Client: The target is a carboxypeptidase-like regulatory domain-containing protein from Burkholderiales, possibly just one domain of it: MHNYPMVLTFVGKTGNRNQYLSDVPVTITDVNGNTVLETRSDGPFMLVSLPNGHYTVSVSYKGQAEHRTVNISNAAHARQMFVWSM

The starting binder is a nanobody: QVQLQESGGGLVQAGGSLRLSCAASGRTISDYTMGWFRQAPGKEREFVAAIIIIGDETYDADSVKGRFAISRDNAKNTVYLQMNSLKPEDTAVYYCAAQPIIYVGLGSRSRYYWGQGTQVTVSS

Backbone model:
Amino acid sequence: MHNYPMVLTFVGKTGNRNQYLSDVPVTITDVNGNTVLETRSDGPFMLVSLPNGHYTVSVSYKGQAEHRTVNISNAAHARQMFVWSM
Amino acid sequence: QVQLQESGGGLVQAGGSLRLSCAASGRTISDYTMGWFRQAPGKEREFVAAIIIIGDETYDADSVKGRFAISRDNAKNTVYLQMNSLKPEDTAVYYCAAQPIIYVGLGSRSRYYWGQGTQVTVSS
């Protein structure tokens, strides 16, 4: 049994169109509040391999922050799309 | 470390087609999410297309959807961008990019590896 990486996707919405974003700060913290990743995405996708457990993914774009709790397990493929109105 | 070399760019009339290639060396592309980006003069580099290692899913920017298709050939260690129905606004330097899976833990790091770029010019 294997875990697939979590796929983070960063999208801006302008009317009916999606724009894939880059230069997105990303922080991932565990349940104890420890930072396990702090980086900036060079493009609209970031694939992260995490041990099983619960995490908070924190991202921002142009001053708008989004937070998402995620559960990483062998039974699920985590896909997290973050969408900002532009 | 992975090294990327783009080829296949050139001058083409509007409505025409080109296929870009990105030959990788040093590492196999099967360990990377591969993508194409482009940069026109005076503009920021923008996303064009990506192929994700999970199930070979592909993603295209809305501006190229239905016209461009990313693909890969793991045996040749090469990624392609098929560009059809080209428009003058597609004129740019096209860059291949490789993104590894980030393994969270002590010493984790985020990185993209970039090629040198290939010029595509679409005349009206």
């Amino acid at each position: 049994m294997h875990n697939y990486p979590m796929v983070l996707t960063f999208v801006g919405k302008t009317g009916n169109r999606n724009q894939y974003l880059s230069d997105v700060p990303v922080t991932i913290t565990d349940v104890n509040g420890n930072t396990v990743l702090e980086t900036r995405s060079d493009g609209p996708f970031m694939l992260v391999s995490l041990p099983n457990g619960h995490y908070t993914v924190s991202v921002s774009y142009k001053g708008q922050a989004e937070h998402r709790t995620v559960n990483i397990s062998n039974a699920a493929h985590a896909r997290q799309m973050f969408v900002w109105s532009m | 470390q992975v090294q990327l070399q783009e080829s296949g760019g050139g001058l083409v009339q509007a409505g025409g087609s080109l296929r870009l290639s990105c030959a990788a060396s040093g590492r196999t592309i099967s360990d990377y999410t591969m993508g194409w980006f482009r940069q026109a003069p005076g503009k920021e580099r923008e996303f064009v297309a990506a192929i994700i290692i999970i199930g070979d899913e592909t993603y295209d920017a809305d501006s190229v959807k239905g016209r461009f298709a990313i693909s890969r050939d793991n045996a040749k260690n090469t990624v392609y961008l098929q560009m059809n129905s080209l428009k003058p606004e597609d004129t740019a330097v096209y860059y291949c990019a490789a993104q590894p899976i980030i393994y969270v833990g002590l010493g984790s790091r985020s990185r993209y590896y970039w090629g040198q770029g290939t010029q595509v010019t679409v005349s009206s």

Where do they meet?

Consultant: The site centers on the target strand running from F45 to V48 and the loops at either end. The nanobody's CDR3 lies along it, with I102 and V104 making backbone hydrogen bonds to target L47 and S49. CDR2 and the framework cover target P5, Y20, P44 and F45. Numbering is sequential along each chain, not by an antibody scheme.

Every structure and outcome here is computed, with no binding measured. Each variant is compared with the reference, the leading design at that point.

Client: What does the swap I101F do? This CDR3 isoleucine rests against target P5, L47 and S49.

Consultant: Predicted affinity decreases. The phenylalanine keeps only L47, and binder Y112 loses its hydrogen bond to the target's F45 backbone. A flat ring probably fits this spot less well than a compact, branched side chain.

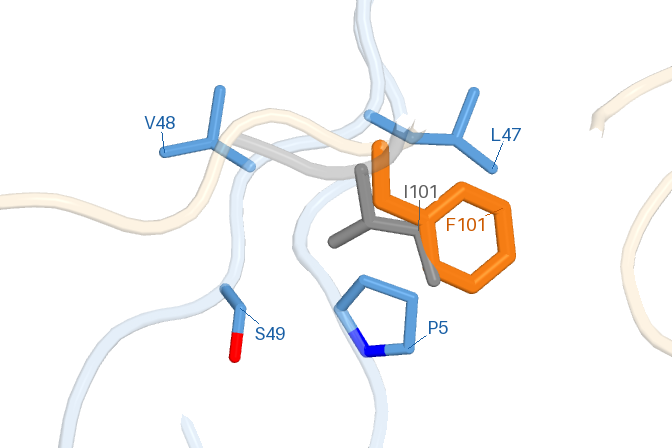
Close-up of I101F, with the old side chain gray, the new one orange, and target P5, L47, V48 and S49 blue. Each close-up shows one of several predicted models, with close polar atoms joined by dashes; the description keeps to bonds found in a majority of the models.

Client: And I101F+Y112R? Y112, also in CDR3, lies over target D42 and G43 and has that bond to F45.

Consultant: The pair is inferior to the reference by the score. F101 touches target P5 and L47, while R112 hydrogen-bonds to the D42 backbone but gives up G43 and F45. The arginine does not rescue I101F, though its own effect is not isolated.

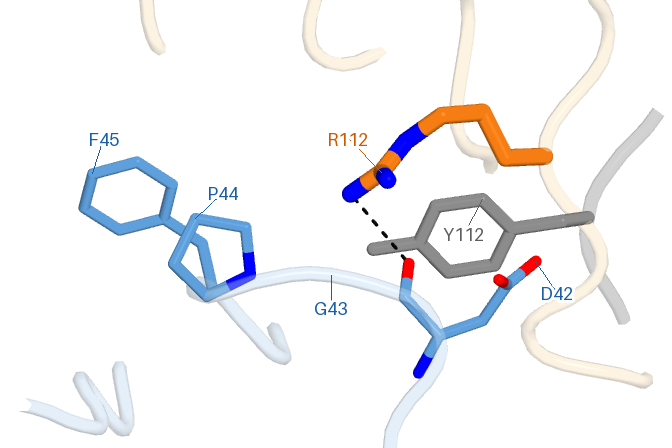
Close-up of Y112R with target D42, G43, P44 and F45.

Client: What about I102R? Besides its backbone bonds, I102 touches target L37 and M46.

Consultant: Computed binding goes down. The backbone bonds survive, but both side-chain contacts disappear. Leucine and methionine offer a greasy surface, which likely suits a charged group poorly.

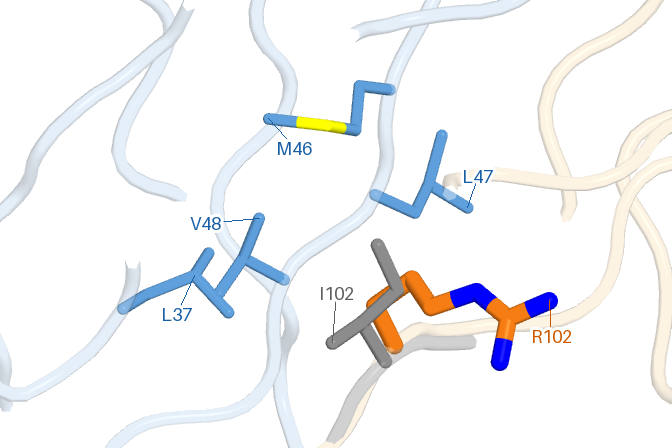
Close-up of I102R with target L37, M46, L47 and V48.

Client: How does G105Y fare? That CDR3 glycine only grazes target V36.

Consultant: It brings a predicted gain and becomes the reference. The contacts do not explain why: the tyrosine has no persistent partner on the target, and binder Y112 loses its bond to target F45. Replacing a flexible glycine may steady the loop, but that is conjecture.

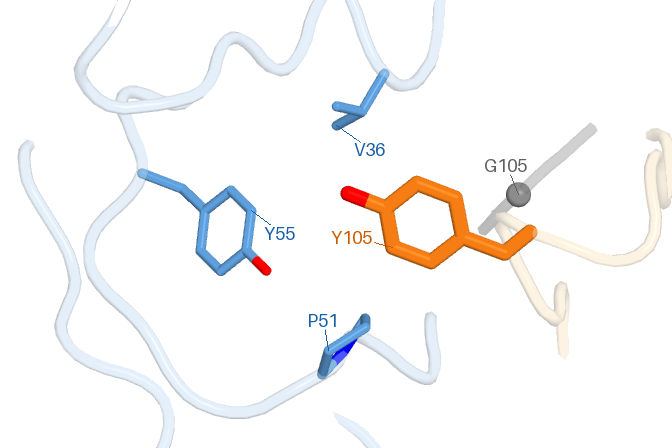
Close-up of G105Y with target V36, P51 and Y55.

Client: What happens with Q99R+Y103L in CDR3? Q99 initially bonded to the target's F45 backbone but now just brushes F45, M46 and L47. Y103 leans on target S49.

Consultant: There is a large predicted loss, and the nanobody cannot be placed reliably on the target. That leaves no contacts to interpret and no way to divide the blame between the swaps.

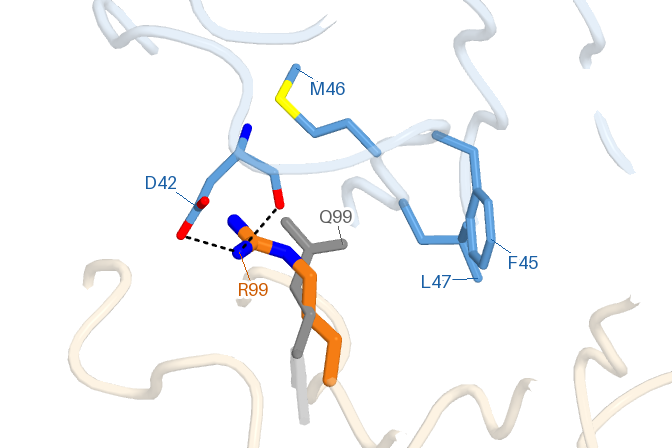
Close-up of Q99R with target D42, F45, M46 and L47.

Client: And S110D? This CDR3 serine sits against target T39.

Consultant: Predicted affinity is essentially unchanged, so the reference keeps serine. The aspartate hydrogen-bonds to the target's D42 backbone and touches M46, while binder I52 loses contact with target F45. The gains and losses may simply cancel.

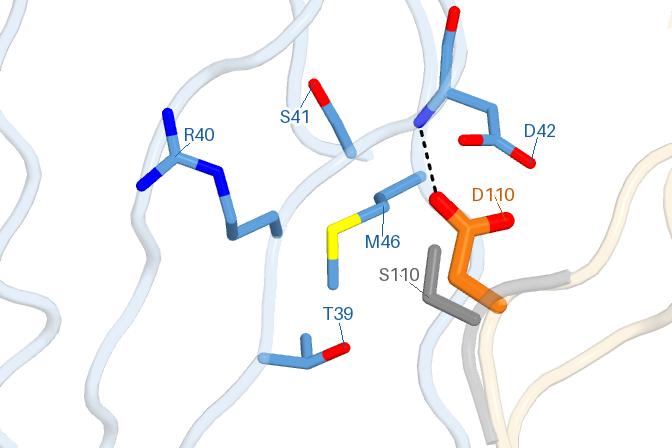
Close-up of S110D with target T39, R40, S41, D42 and M46.

Client: What does V104L do? The valine touches target V36 and L50 and pairs its backbone with S49.

Consultant: It is inferior by the score. Leucine adds target L37 and V48, and binder I101 picks up S49, but the backbone bond at 104 is gone. The longer side chain plausibly pushes the loop off the strand, costing more than the extra packing returns.

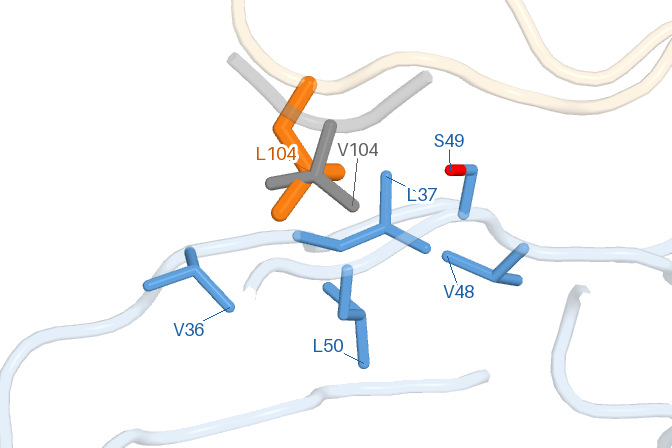
Close-up of V104L with target V36, L37, V48, S49 and L50.

Client: How about Q99K, at the glutamine that brushes target F45, M46 and L47?

Consultant: Computed binding goes down sharply. The lysine forms a salt bridge with target D42, yet binder I53 loses target L47 and binder D62 loses its bond to the target's N18 backbone. The new charge pair seems to come at the expense of the wider fit.

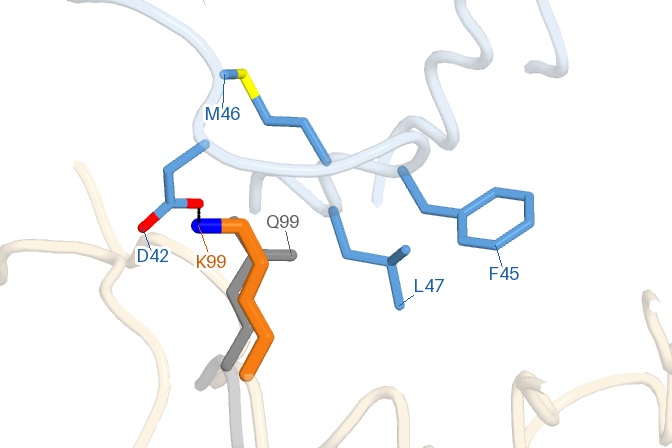
Close-up of Q99K with target D42, F45, M46 and L47.

Client: And R111K? This CDR3 arginine makes only glancing contact with target D42.

Consultant: Predicted affinity increases, and the swap joins G105Y in the reference. The lysine lies against D42, forms a salt bridge with it and hydrogen-bonds to the target's R40 backbone. Binder Y112 also regains its bond to target F45. Since the charge is the same, the likely advantage is geometric, with the smaller amine settling where arginine's broad tip does not.

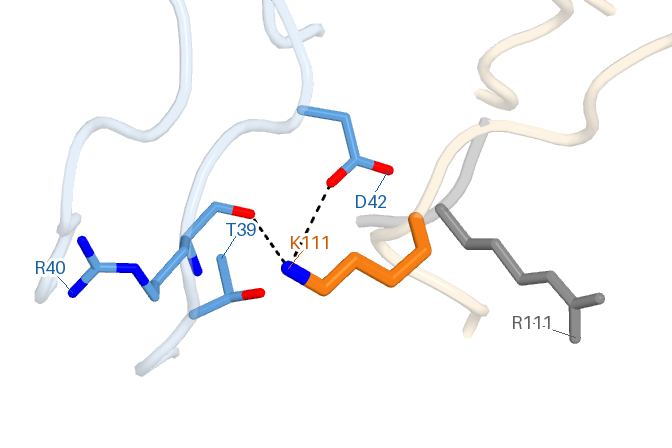
Close-up of R111K with target T39, R40 and D42.

Client: What about I101Q? In this reference, I101 touches target P5 and L47.

Consultant: The predicted loss is large, and no trustworthy binding arrangement emerges. Proline and leucine side chains offer an amide no hydrogen-bond partners, so glutamine probably sacrifices hydrophobic packing for little return.

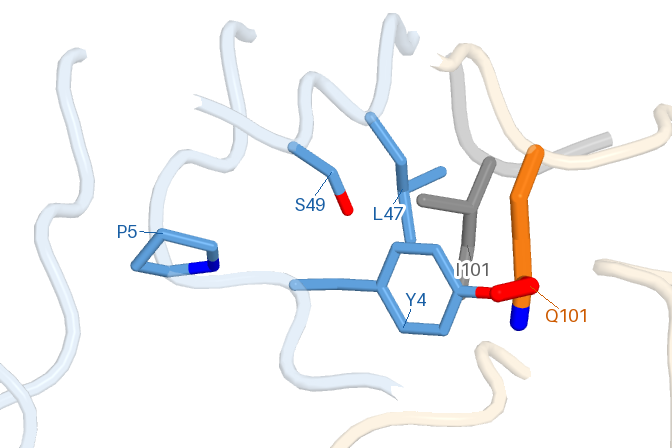
Close-up of I101Q with target Y4, P5, L47 and S49.

Client: How does I54R turn out? This CDR2 isoleucine currently contacts target P5 and H77.

Consultant: It is far inferior by the score. The arginine merely skims target N3, Y4 and P5. Despite a little new packing elsewhere, binder Y59, S110 and K111 lose contacts with target Y20, T39 and D42, respectively. This corner appears to favor a compact nonpolar group, and the nearby target R79 may also repel a positive charge.

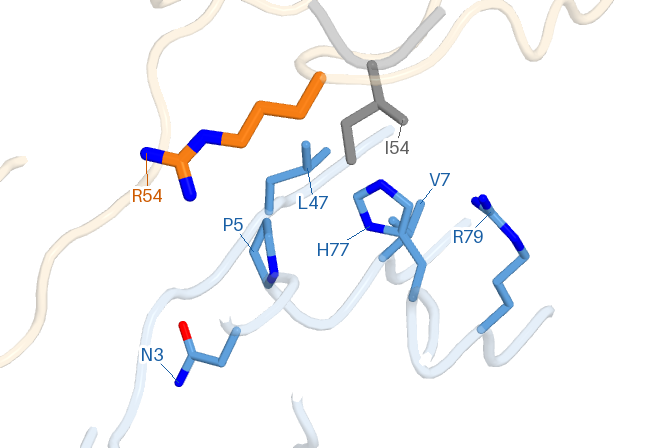
Close-up of I54R with target N3, P5, V7, L47, H77 and R79.

Client: And I101L, again at the isoleucine against target P5 and L47?

Consultant: Predicted affinity decreases steeply. Leucine keeps both partners and adds target V48 and S49, but binder K111 loses its salt bridge to target D42, and binder S110 its hydrogen bond to target T39. The two side chains are isomers, so shape seems to matter as well as greasiness: moving the branch point may reposition the rest of CDR3.

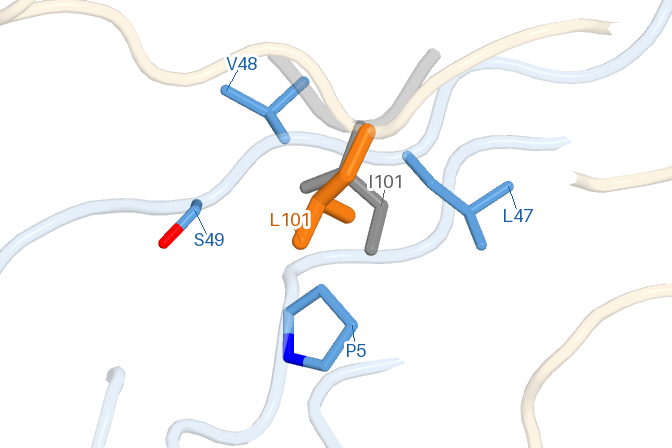
Close-up of I101L with target P5, L47, V48 and S49.

Client: What does K111G do? The lysine engages target D42 and the R40 backbone.

Consultant: Computed binding goes down a long way, and the nanobody's position becomes uncertain. Glycine removes the charged side chain and makes the backbone more flexible. Either could contribute, and the result fits the idea that lysine anchors this end of the loop.

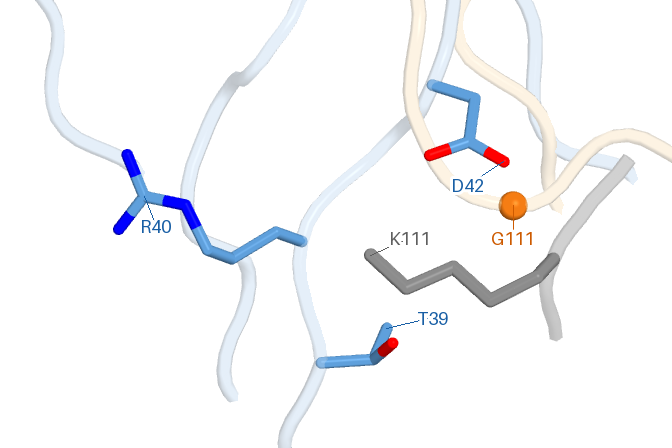
Close-up of K111G laid onto the reference pose, with target T39, R40 and D42.

Client: And I102S? The isoleucine now touches target M46 and V48, with backbone bonds to L47 and S49.

Consultant: That is a large predicted loss, with no dependable model of the complex. Serine could in principle make the same backbone bonds. Taken with I102R, this suggests the position also needs a hydrophobic side chain to cover the target's surface.

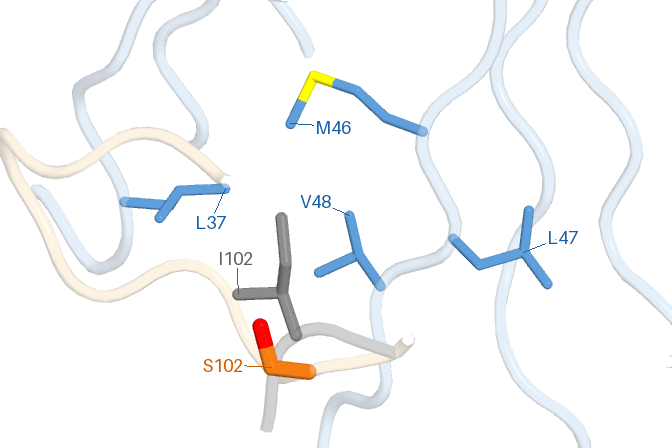
Close-up of I102S laid onto the reference pose, with target L37, M46, L47 and V48.

Client: What about Y112W? The tyrosine lies over target D42 and G43, with hydrogen bonds to D42 and the F45 backbone.

Consultant: It is much inferior by the score, and the prediction fails to settle on a binding mode. Tryptophan is bulkier and lacks the hydroxyl, so it probably cannot match tyrosine's fit and hydrogen bonding along this target loop.

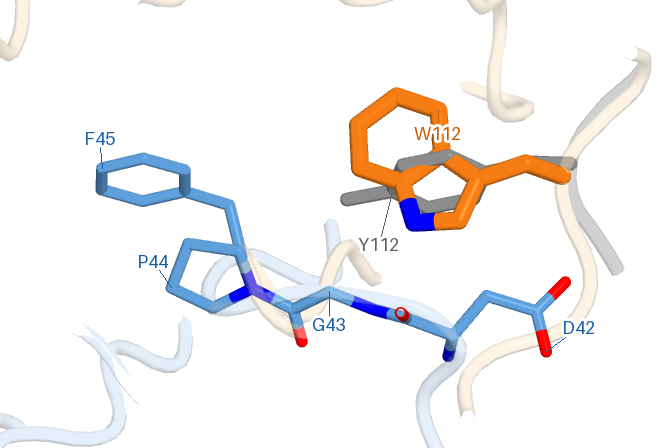
Close-up of Y112W laid onto the reference pose, with target D42, G43, P44 and F45.

Client: How does Q99T fare? The glutamine still lightly touches target F45, M46 and L47.

Consultant: Predicted affinity decreases greatly. The nanobody shifts, and the threonine finds no lasting partner. Binder I52, Y59 and D62 lose target F45, Y20 and N18, respectively. Every variant that replaces Q99 does badly, so glutamine may support the loop's shape in a way its light contacts do not reveal.

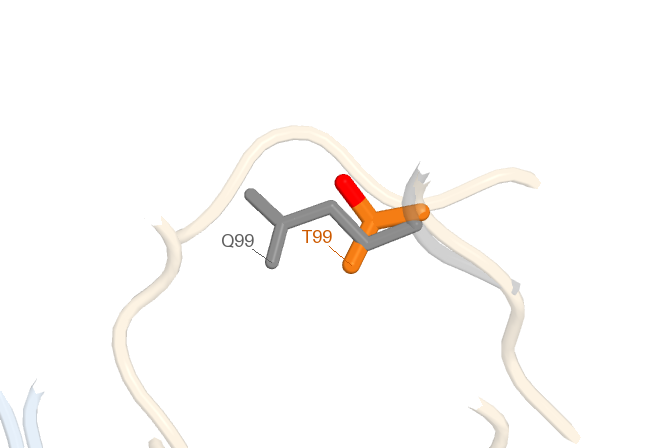
Close-up of Q99T, with the old binder laid onto the new pose and no target residue near enough to draw.

Client: And T33S+V104A? T33 in CDR1 just reaches target L47, while V104 touches target V36 and L50 and bonds to the S49 backbone.

Consultant: Computed binding goes up, and both swaps enter the reference. S33 sits against L47, and A104 keeps valine's contacts, including the backbone bond that leucine lost. Binder I54 gains target V7, and binder I102 gains target L37. Smaller side chains may let the surfaces close together, but neither swap is tested alone, so the credit belongs to the pair.

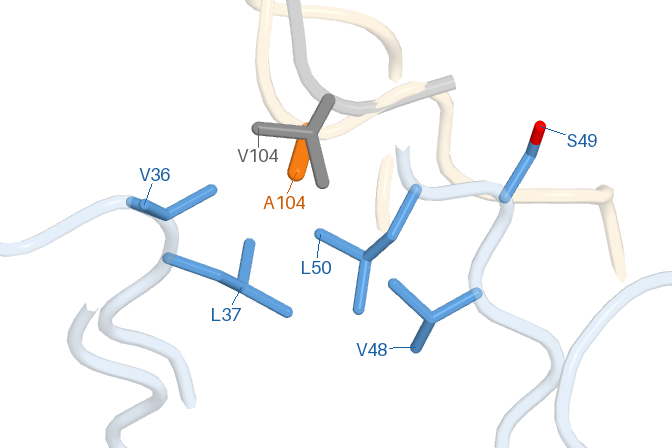
Close-up of V104A with target V36, L37, V48, S49 and L50.

Client: What does I101Q do in this background? I101 still rests on target P5 and L47.

Consultant: It again brings a large predicted loss. This time the contacts can be read: glutamine touches target P5 and S49 but abandons L47. Binder Y105 gains a backbone bond with target V36, and framework F37 loses target G43. Losing nonpolar cover over L47 is a plausible cost, and no replacement tried at 101 matches isoleucine.

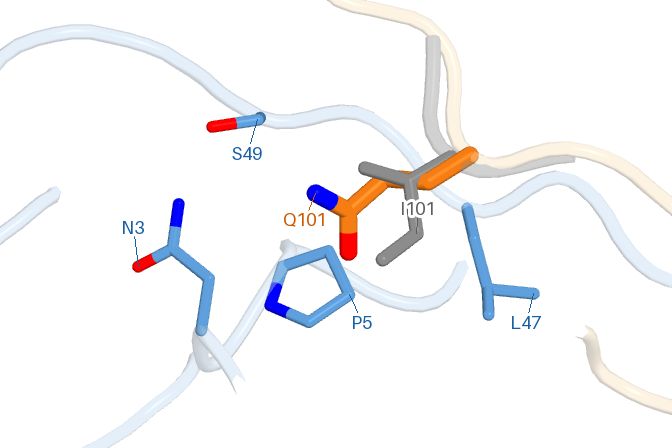
Close-up of I101Q with target N3, P5, L47 and S49.

Client: Which design is best overall?

Consultant: The one carrying T33S+V104A+G105Y+R111K, which is far superior to the start by the score. Its interface is predicted with confidence, and Y105 now touches target P51.

Its sequence is: QVQLQESGGGLVQAGGSLRLSCAASGRTISDYSMGWFRQAPGKEREFVAAIIIIGDETYDADSVKGRFAISRDNAKNTVYLQMNSLKPEDTAVYYCAAQPIIYAYLGSRSKYYWGQGTQVTVSS

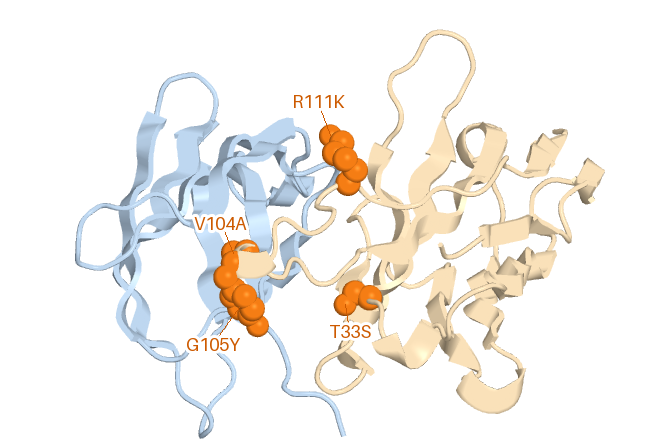
The whole final complex, with the target pale blue, the binder pale orange, and side chains that differ from the start as orange spheres.

Client: So what does this target want from a binder?

Consultant: The predictions favor a CDR3 whose backbone pairs with target L47 and S49 through binder positions 102 and 104. Around that pairing, they favor isoleucine at 101, 102 and 54 to cover the nonpolar surface formed by target P5, L37, M46, L47 and V48. Position 104 suits a small side chain, with alanine favored in combination with serine at 33.

Near target D42, they favor lysine at 111 for the salt bridge and tyrosine at 112 for backbone hydrogen bonds. Glutamine at 99 and tyrosine at 105 are preferred for less clear reasons, while 110 accepts serine or aspartate. Binder F37, F47 and Y59 cover target P44, F45 and Y20, and binder E57 pairs with target R79, though no variant tests these positions.

The predictions argue against polar or charged groups at the three isoleucines, a changed shape at 101, extra bulk at 104 or 112, and glycine at 111. They also warn against adding a local contact that disturbs the backbone pairing or the fit elsewhere.